Mutational analysis of a nanobody designed against a bacterial acylphosphatase

The starting design is a 122-residue nanobody (VHH) that sits against a bacterial acylphosphatase through its CDR2 and CDR3 loops and nearby framework. Every structure and outcome described here is a computational prediction, untested by experiment.

Target sequence: MEKWHYLIKGKVQGVGFRWYVLNIARRIGISGWVKNLPDGRVEIVAESEPEQLELFTENIKKGHLGQNIYQINIEKAPATGKFKDFNISFS

Starting design: EVQLVESGGGLVQPGRSLTLSCAASGFTFSKYAMGWYRQAPGKQRELVALIFYSLSAYADSVKGRFTISRDNAKNSIYLQMNSLRPEDTALYYCAKDGTTAGDFGEGSADYWGQGTQVTVSS

Folding the sequences together gives this model.
Amino acid sequence: MEKWHYLIKGKVQGVGFRWYVLNIARRIGISGWVKNLPDGRVEIVAESEPEQLELFTENIKKGHLGQNIYQINIEKAPATGKFKDFNISFS
Amino acid sequence: EVQLVESGGGLVQPGRSLTLSCAASGFTFSKYAMGWYRQAPGKQRELVALIFYSLSAYADSVKGRFTISRDNAKNSIYLQMNSLRPEDTALYYCAKDGTTAGDFGEGSADYWGQGTQVTVSS
Repeated sequence: MEKWHYLIKGKVQGVGFRWYVLNIARRIGISGWVKNLPDGRVEIVAESEPEQLELFTENIKKGHLGQNIYQINIEKAPATGKFKDFNISFS
Repeated sequence: EVQLVESGGGLVQPGRSLTLSCAASGFTFSKYAMGWYRQAPGKQRELVALIFYSLSAYADSVKGRFTISRDNAKNSIYLQMNSLRPEDTALYYCAKDGTTAGDFGEGSADYWGQGTQVTVSS
């Protein structure tokens, strides 16, 4: 299992993007969270098997808000195992 | 015009349950995210739970104990609160997102109810 840390740049705030990510994550079975950053980016932390994480990433890009994405940066690390589900982070 | 009316608060013992209700009017209910917030004496108002269409999200402090739901036919949202603790004591507010984008939780709420008091005490 791996942990992928996403920073997403685009027209991704004010358009329901966090709910879009949440829906995809729950459908695939990804654990972690998504949140809006003060600089207008969206941050995702996602843990699963690499194949599931690739599927998660592709679904984000190909769905109806994928056109709003200008750039995705992903850093990969070993999973921490500390997430039980996928949620929107409000902090 | 827009009205949000909370009900179902009360005094309960720790470990017990309550269900809060919020009846909404004056807008196209099904298009907006709705939420529950709470404010304890001397503290800032904090998010408890959100619902947008069929998806829900929760503050960490209530996850696993509280469940938000909505009934579009009754223009209502609900908060099922299980395993209540003294620290859940607060005035609970129903809130409406100001847009249909669901970006609630970034301070976009435009209407609030007057609140219903929940007190958890032995």

Residues are numbered sequentially along each chain, not by an antibody scheme. Binder Leu47, Leu50, Phe52, Leu55 and Ala57 cover a hydrophobic surface formed by target Trp19, in a helix, and Ile88 and Phe90, near the C-terminus. CDR3 lies along the target loop from Gly14 to Gly16, with binder Asp103 and Glu106 forming salt bridges to target Arg18. Each trial mutates the working design, the best so far, and is judged against it.

1. Mutating binder Ser56 to Pro and Ala101 to Asp is predicted to be deleterious. Beforehand, the Ser56 backbone hydrogen-bonds to target Arg26, while Ala101 rests on target Val15 and shares a backbone hydrogen bond with Gly16. The variant cannot be placed reliably. Proline may distort CDR2, or aspartate may be ill suited to a nonpolar neighbour.

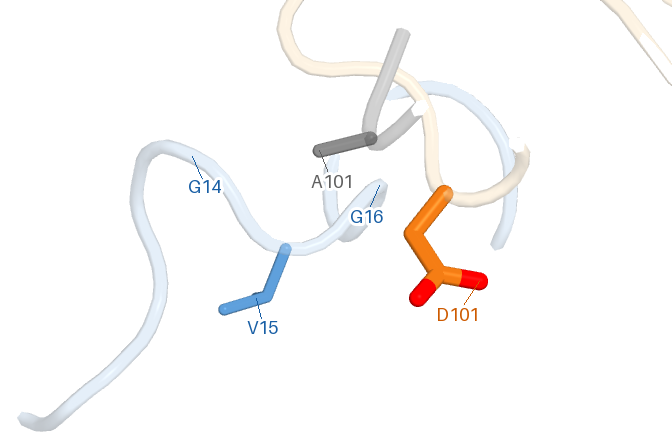
Binder Ala101 to Asp beside target Gly14, Val15 and Gly16, with the old side chain gray, the new one orange and target residues blue. Dashes in these pictures mark polar contacts in a single prediction; a bond that most other predictions lack is treated as absent in the text.

2. Binder Leu50 to Arg, combined with Ala57 to Ser, is predicted to be strongly deleterious. Both original residues lie against target Trp19 and Phe90, and Ala57 also meets Ile88. No dependable binding mode remains, plausibly because charged and polar groups are costly to bury here, although the two mutations cannot be separated.

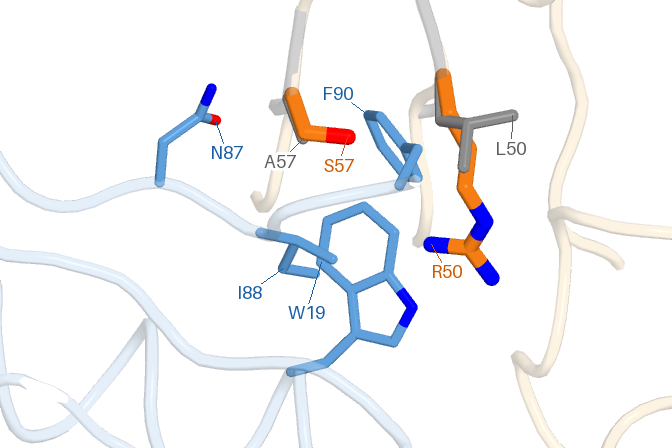
Binder Leu50 to Arg and Ala57 to Ser, overlaid on the earlier pose, with target Trp19, Asn87, Ile88 and Phe90.

3. For binder Phe52 to Leu, the predicted effect is neutral, and the working design keeps Phe52. Leucine also contacts target Trp19, suggesting that an aromatic ring is unnecessary. Elsewhere, binder Ala57 leaves Trp19, Ala101 loses its hydrogen bond to target Gly16, and Glu106 its salt bridge to target Arg18, without evident net cost.

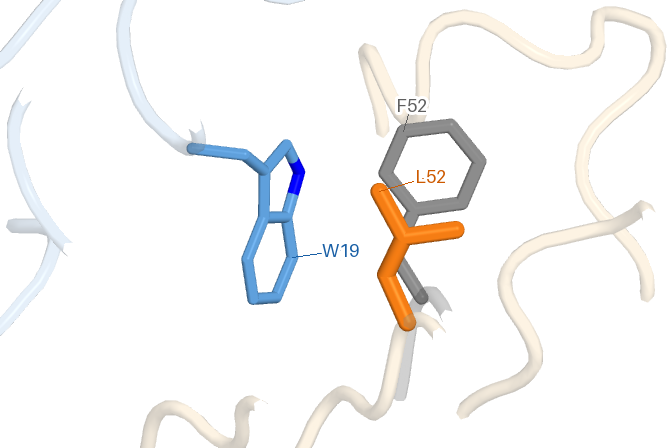
Binder Phe52 to Leu beside target Trp19.

4. Together, binder Ser56 to Thr and Ala101 to Gly are predicted to be deleterious. Threonine preserves the backbone hydrogen bond to target Arg26, but glycine gives up target Val15 and only grazes Gly16. Lost packing and a more flexible loop could outweigh a new hydrogen bond from binder Glu106 to target Asn36, though threonine may also contribute.

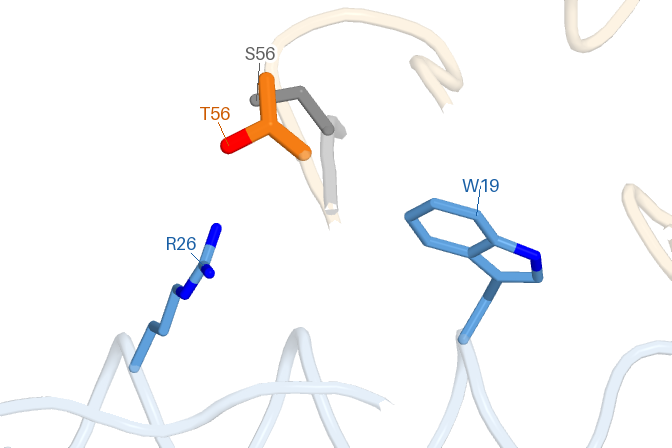
Binder Ser56 to Thr with target Trp19 and Arg26.

5. Changing binder Leu55 to Tyr is predicted to be neutral and is not carried forward. Leucine contacts target Trp19 and Asn23. In a shifted pose, tyrosine reaches target Trp19, Leu22, Arg26 and Ile88, and hydrogen-bonds to Asn87 and the Ile88 backbone. Binder Phe104 settles onto Trp19 and Ile88, but binder Ala57 loses both and Leu50 loses Trp19, so gains and losses appear to cancel.

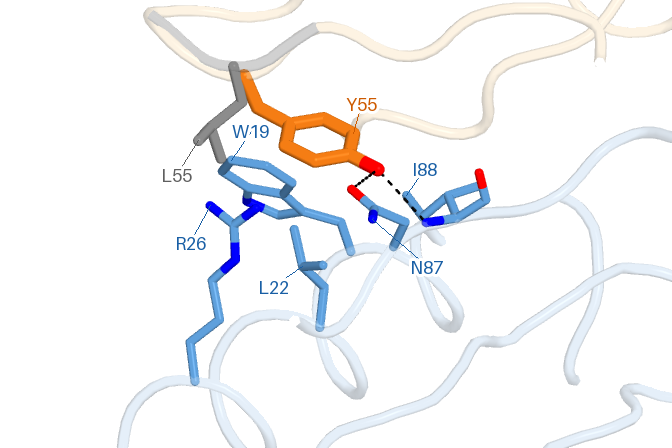
Binder Leu55 to Tyr, with the old binder overlaid on the new pose, among target Trp19, Leu22, Arg26, Asn87 and Ile88.

6. The prediction for binder Ser56 to Met is neutral, so serine stays. The backbone hydrogen bond to target Arg26 gives way to glancing contacts with Trp19, Leu22, Arg26 and Asn87, and binder Ala101 loses its bond to target Gly16. The longer side chain seems to find no pocket to fill.

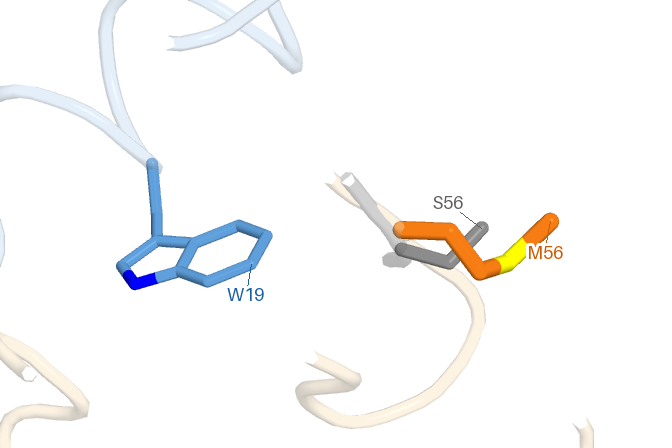
Binder Ser56 to Met near target Trp19.

7. Binder Leu55 to Phe is predicted to be deleterious. Leucine's fit against target Trp19 and Asn23 is replaced by an uncertain pose. Since tyrosine is tolerated, ring size alone is an unlikely cause. Phenylalanine lacks the hydroxyl group that may help tyrosine settle into an alternative arrangement.

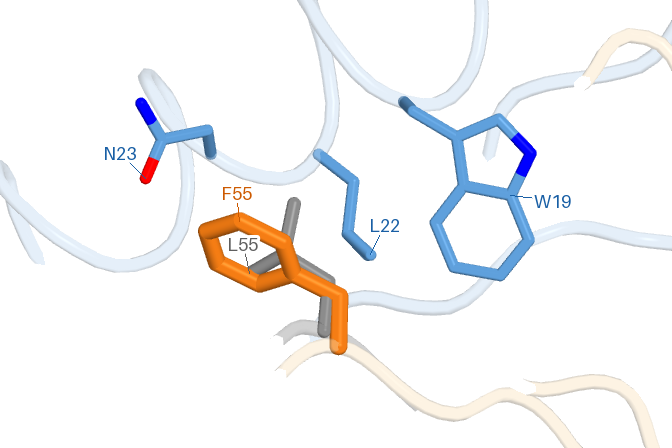
Binder Leu55 to Phe with target Trp19, Leu22 and Asn23.

8. Pairing binder Ala101 to Ser with Asp103 to Asn is predicted to be neutral, and neither is retained. Serine only brushes the target loop and Trp19, losing alanine's packing and hydrogen bond. Asparagine keeps aspartate's contact with target Gly14 and the hydrogen bond to its backbone, but loses the Arg18 salt bridge. Shape and hydrogen bonding may therefore matter more than charge at position 103.

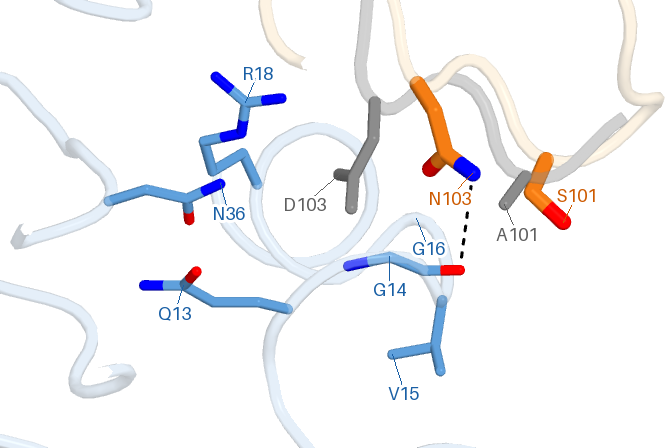
Binder Ala101 to Ser and Asp103 to Asn with target Gln13 through Gly16, Arg18 and Asn36.

9. A deleterious effect is predicted for binder Gly102 to Lys. The glycine backbone hydrogen-bonds to target Trp19, whereas the variant has no well-defined position on the target. This part of CDR3 may lack room for a long side chain or need glycine's conformational freedom.

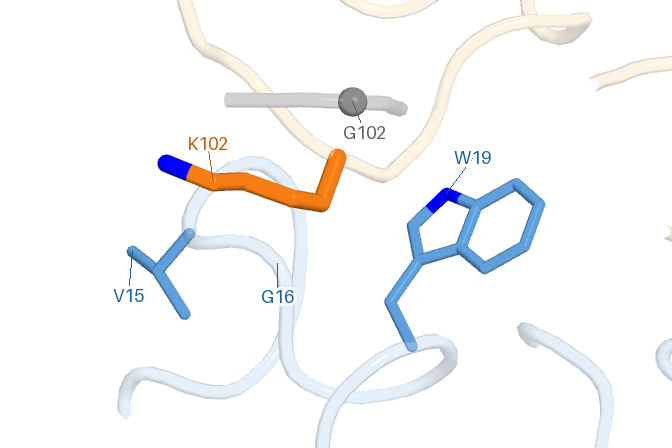
Binder Gly102 to Lys near target Val15, Gly16 and Trp19.

10. Mutation of binder Asp103 to Tyr is predicted to be deleterious. Aspartate fits against target Gly14 and pairs with Arg18, and with tyrosine the complex is no longer modelled with confidence. Given the tolerance of asparagine, bulk is a likelier explanation than lost charge.

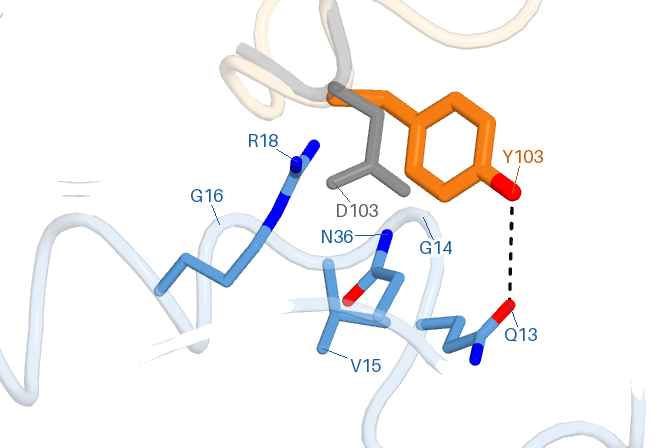
Binder Asp103 to Tyr with target Gln13 through Gly16, Arg18 and Asn36.

11. Binder Gly105 to Asp with Glu106 to His is predicted to be beneficial, and both enter the working design. Gly105 has no stable contact, whereas aspartate forms a salt bridge with target Arg18 and a hydrogen bond with Asn36. Histidine relinquishes glutamate's bridge to Arg18 and only skims target Gln13, while binder Phe104 loses its backbone bond to Arg18. The acidic group may be better placed at 105, but neither mutation is tested alone.

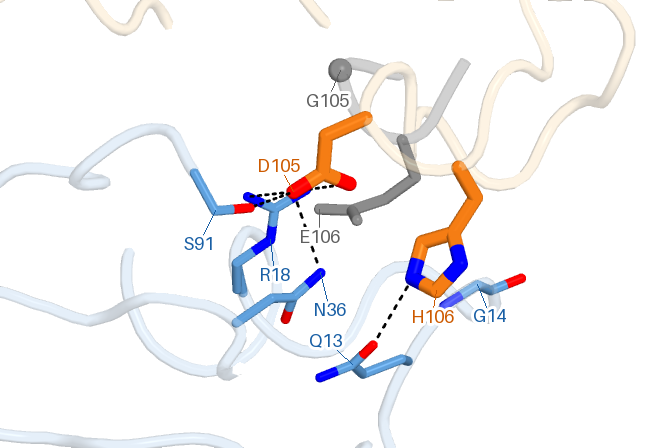
Binder Gly105 to Asp and Glu106 to His, with the old binder overlaid on the new pose, near target Gln13, Gly14, Arg18 and Asn36.

12. Changing binder Phe52 to Arg is predicted to be beneficial and is carried forward. Arginine lies against target Trp19, as phenylalanine and leucine do, so the contacts alone do not explain the gain. A cation–π interaction with the indole ring, unavailable to either of the others, is one possibility.

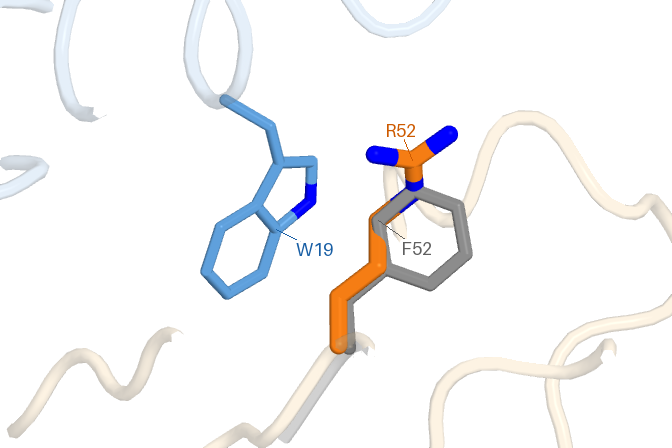
Binder Phe52 to Arg beside target Trp19.

13. For binder Ala101 to Tyr, the predicted effect is beneficial, and tyrosine joins the working design. Alanine, by now without its hydrogen bond to target Gly16, rests on Val15. Tyrosine keeps that contact, and binder Lys63 gains one with target Asn87. The ring may cover the valine more fully than a methyl group can.

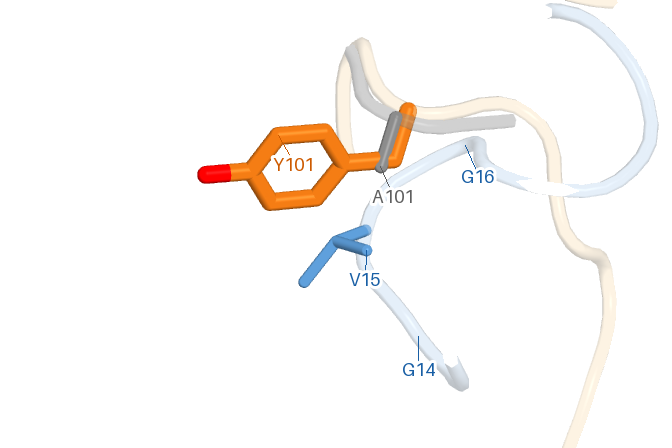
Binder Ala101 to Tyr with target Gly14, Val15 and Gly16.

14. Binder Tyr58 to Arg is predicted to be strongly deleterious. Arginine retains the backbone hydrogen bond to target Asn87 and adds a salt bridge to Asp85, but brings its positive charge close to target Arg26. Binder Ala57 also parts from target Trp19, and binder Lys63 from Asn87. Repulsion and looser packing probably outweigh the new ion pair.

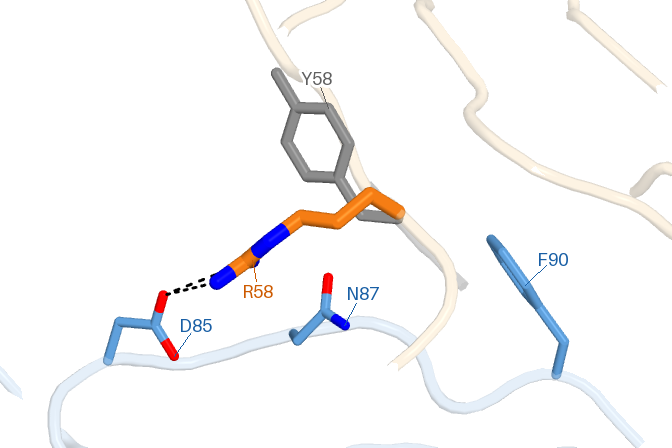
Binder Tyr58 to Arg with target Asp85, Asn87 and Phe90.

15. A strongly deleterious effect is predicted for binder Tyr58 to Asp with Gly102 to Pro. The original residues hydrogen-bond through their backbones to target Asn87 and Trp19, respectively, and the variant yields no trustworthy pose. Proline restricts the backbone and removes its amide hydrogen, while aspartate trades a ring for a charge. Either or both could be responsible.

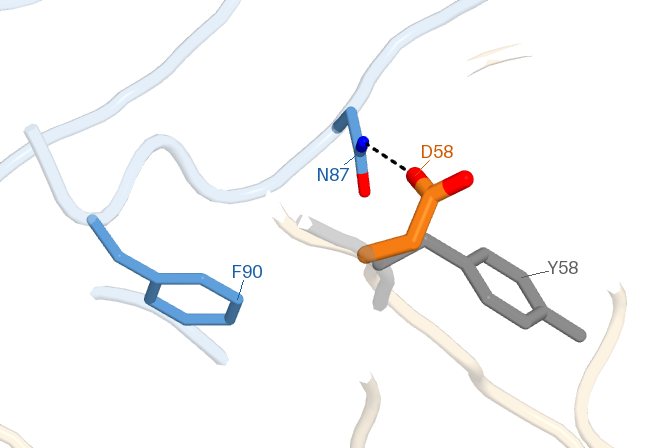
Binder Tyr58 to Asp near target Asn87 and Phe90.

16. Mutating binder Ala57 to Tyr is predicted to be strongly deleterious. Alanine nestles among target Trp19, Ile88 and Phe90, and with tyrosine the binder's placement becomes uncertain. A space that suits a methyl group probably cannot admit a phenol ring.

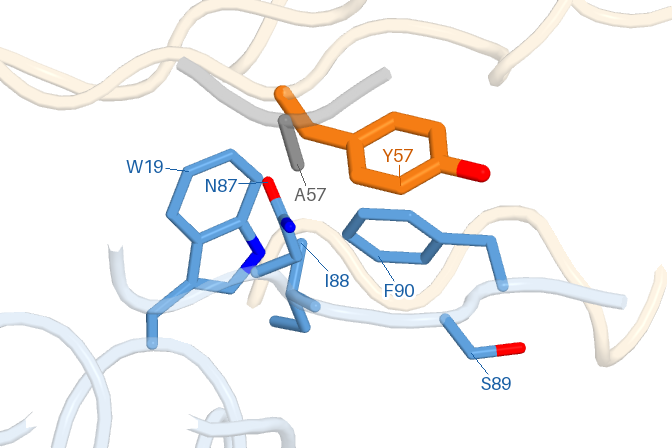
Binder Ala57 to Tyr with target Trp19 and Asn87 through Phe90.

The best design overall comes from trial 13 and carries Phe52 to Arg, Ala101 to Tyr, Gly105 to Asp and Glu106 to His. Relative to the start, these mutations together are predicted to be strongly beneficial, and the interface is modelled with confidence.

Final design: EVQLVESGGGLVQPGRSLTLSCAASGFTFSKYAMGWYRQAPGKQRELVALIRYSLSAYADSVKGRFTISRDNAKNSIYLQMNSLRPEDTALYYCAKDGTTYGDFDHGSADYWGQGTQVTVSS

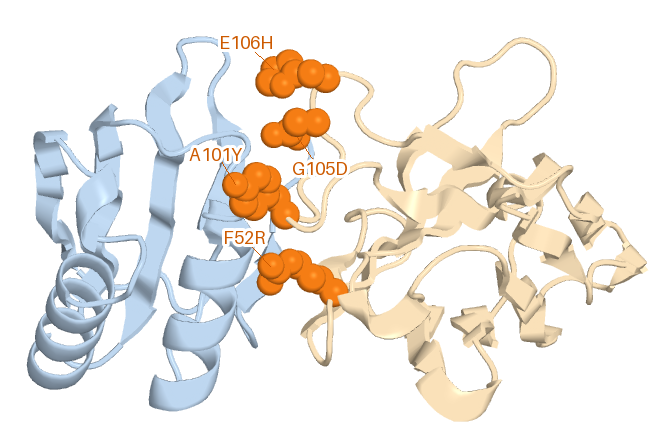
The whole final complex, with the target pale blue, the binder pale orange and the side chains that differ from the start as orange spheres.

Against this target, the predictions favor a closely fitting nonpolar surface over Trp19, Ile88 and Phe90, supplied by binder Leu47, Leu50, Leu55 and a small Ala57, with arginine preferred at binder position 52 against Trp19. Alongside it, the backbones of binder Ser56 and Tyr58 engage target Arg26 and Asn87, and binder Lys63 pairs with target Asp85. In CDR3, they favor tyrosine at 101 against target Val15, glycine at 102 beside target Trp19, a compact polar residue at 103 against target Gly14, and aspartate at 105, tested only with His106, facing target Arg18 and Asn36.

The predictions disfavor bulky replacements at binder positions 57, 102 and 103, phenylalanine at 55, and a positive charge at 58 near target Arg26. Polar replacement of binder Leu50 and Ala57 and prolines at 56 or 102 also look unfavorable, although that evidence comes only from paired mutations.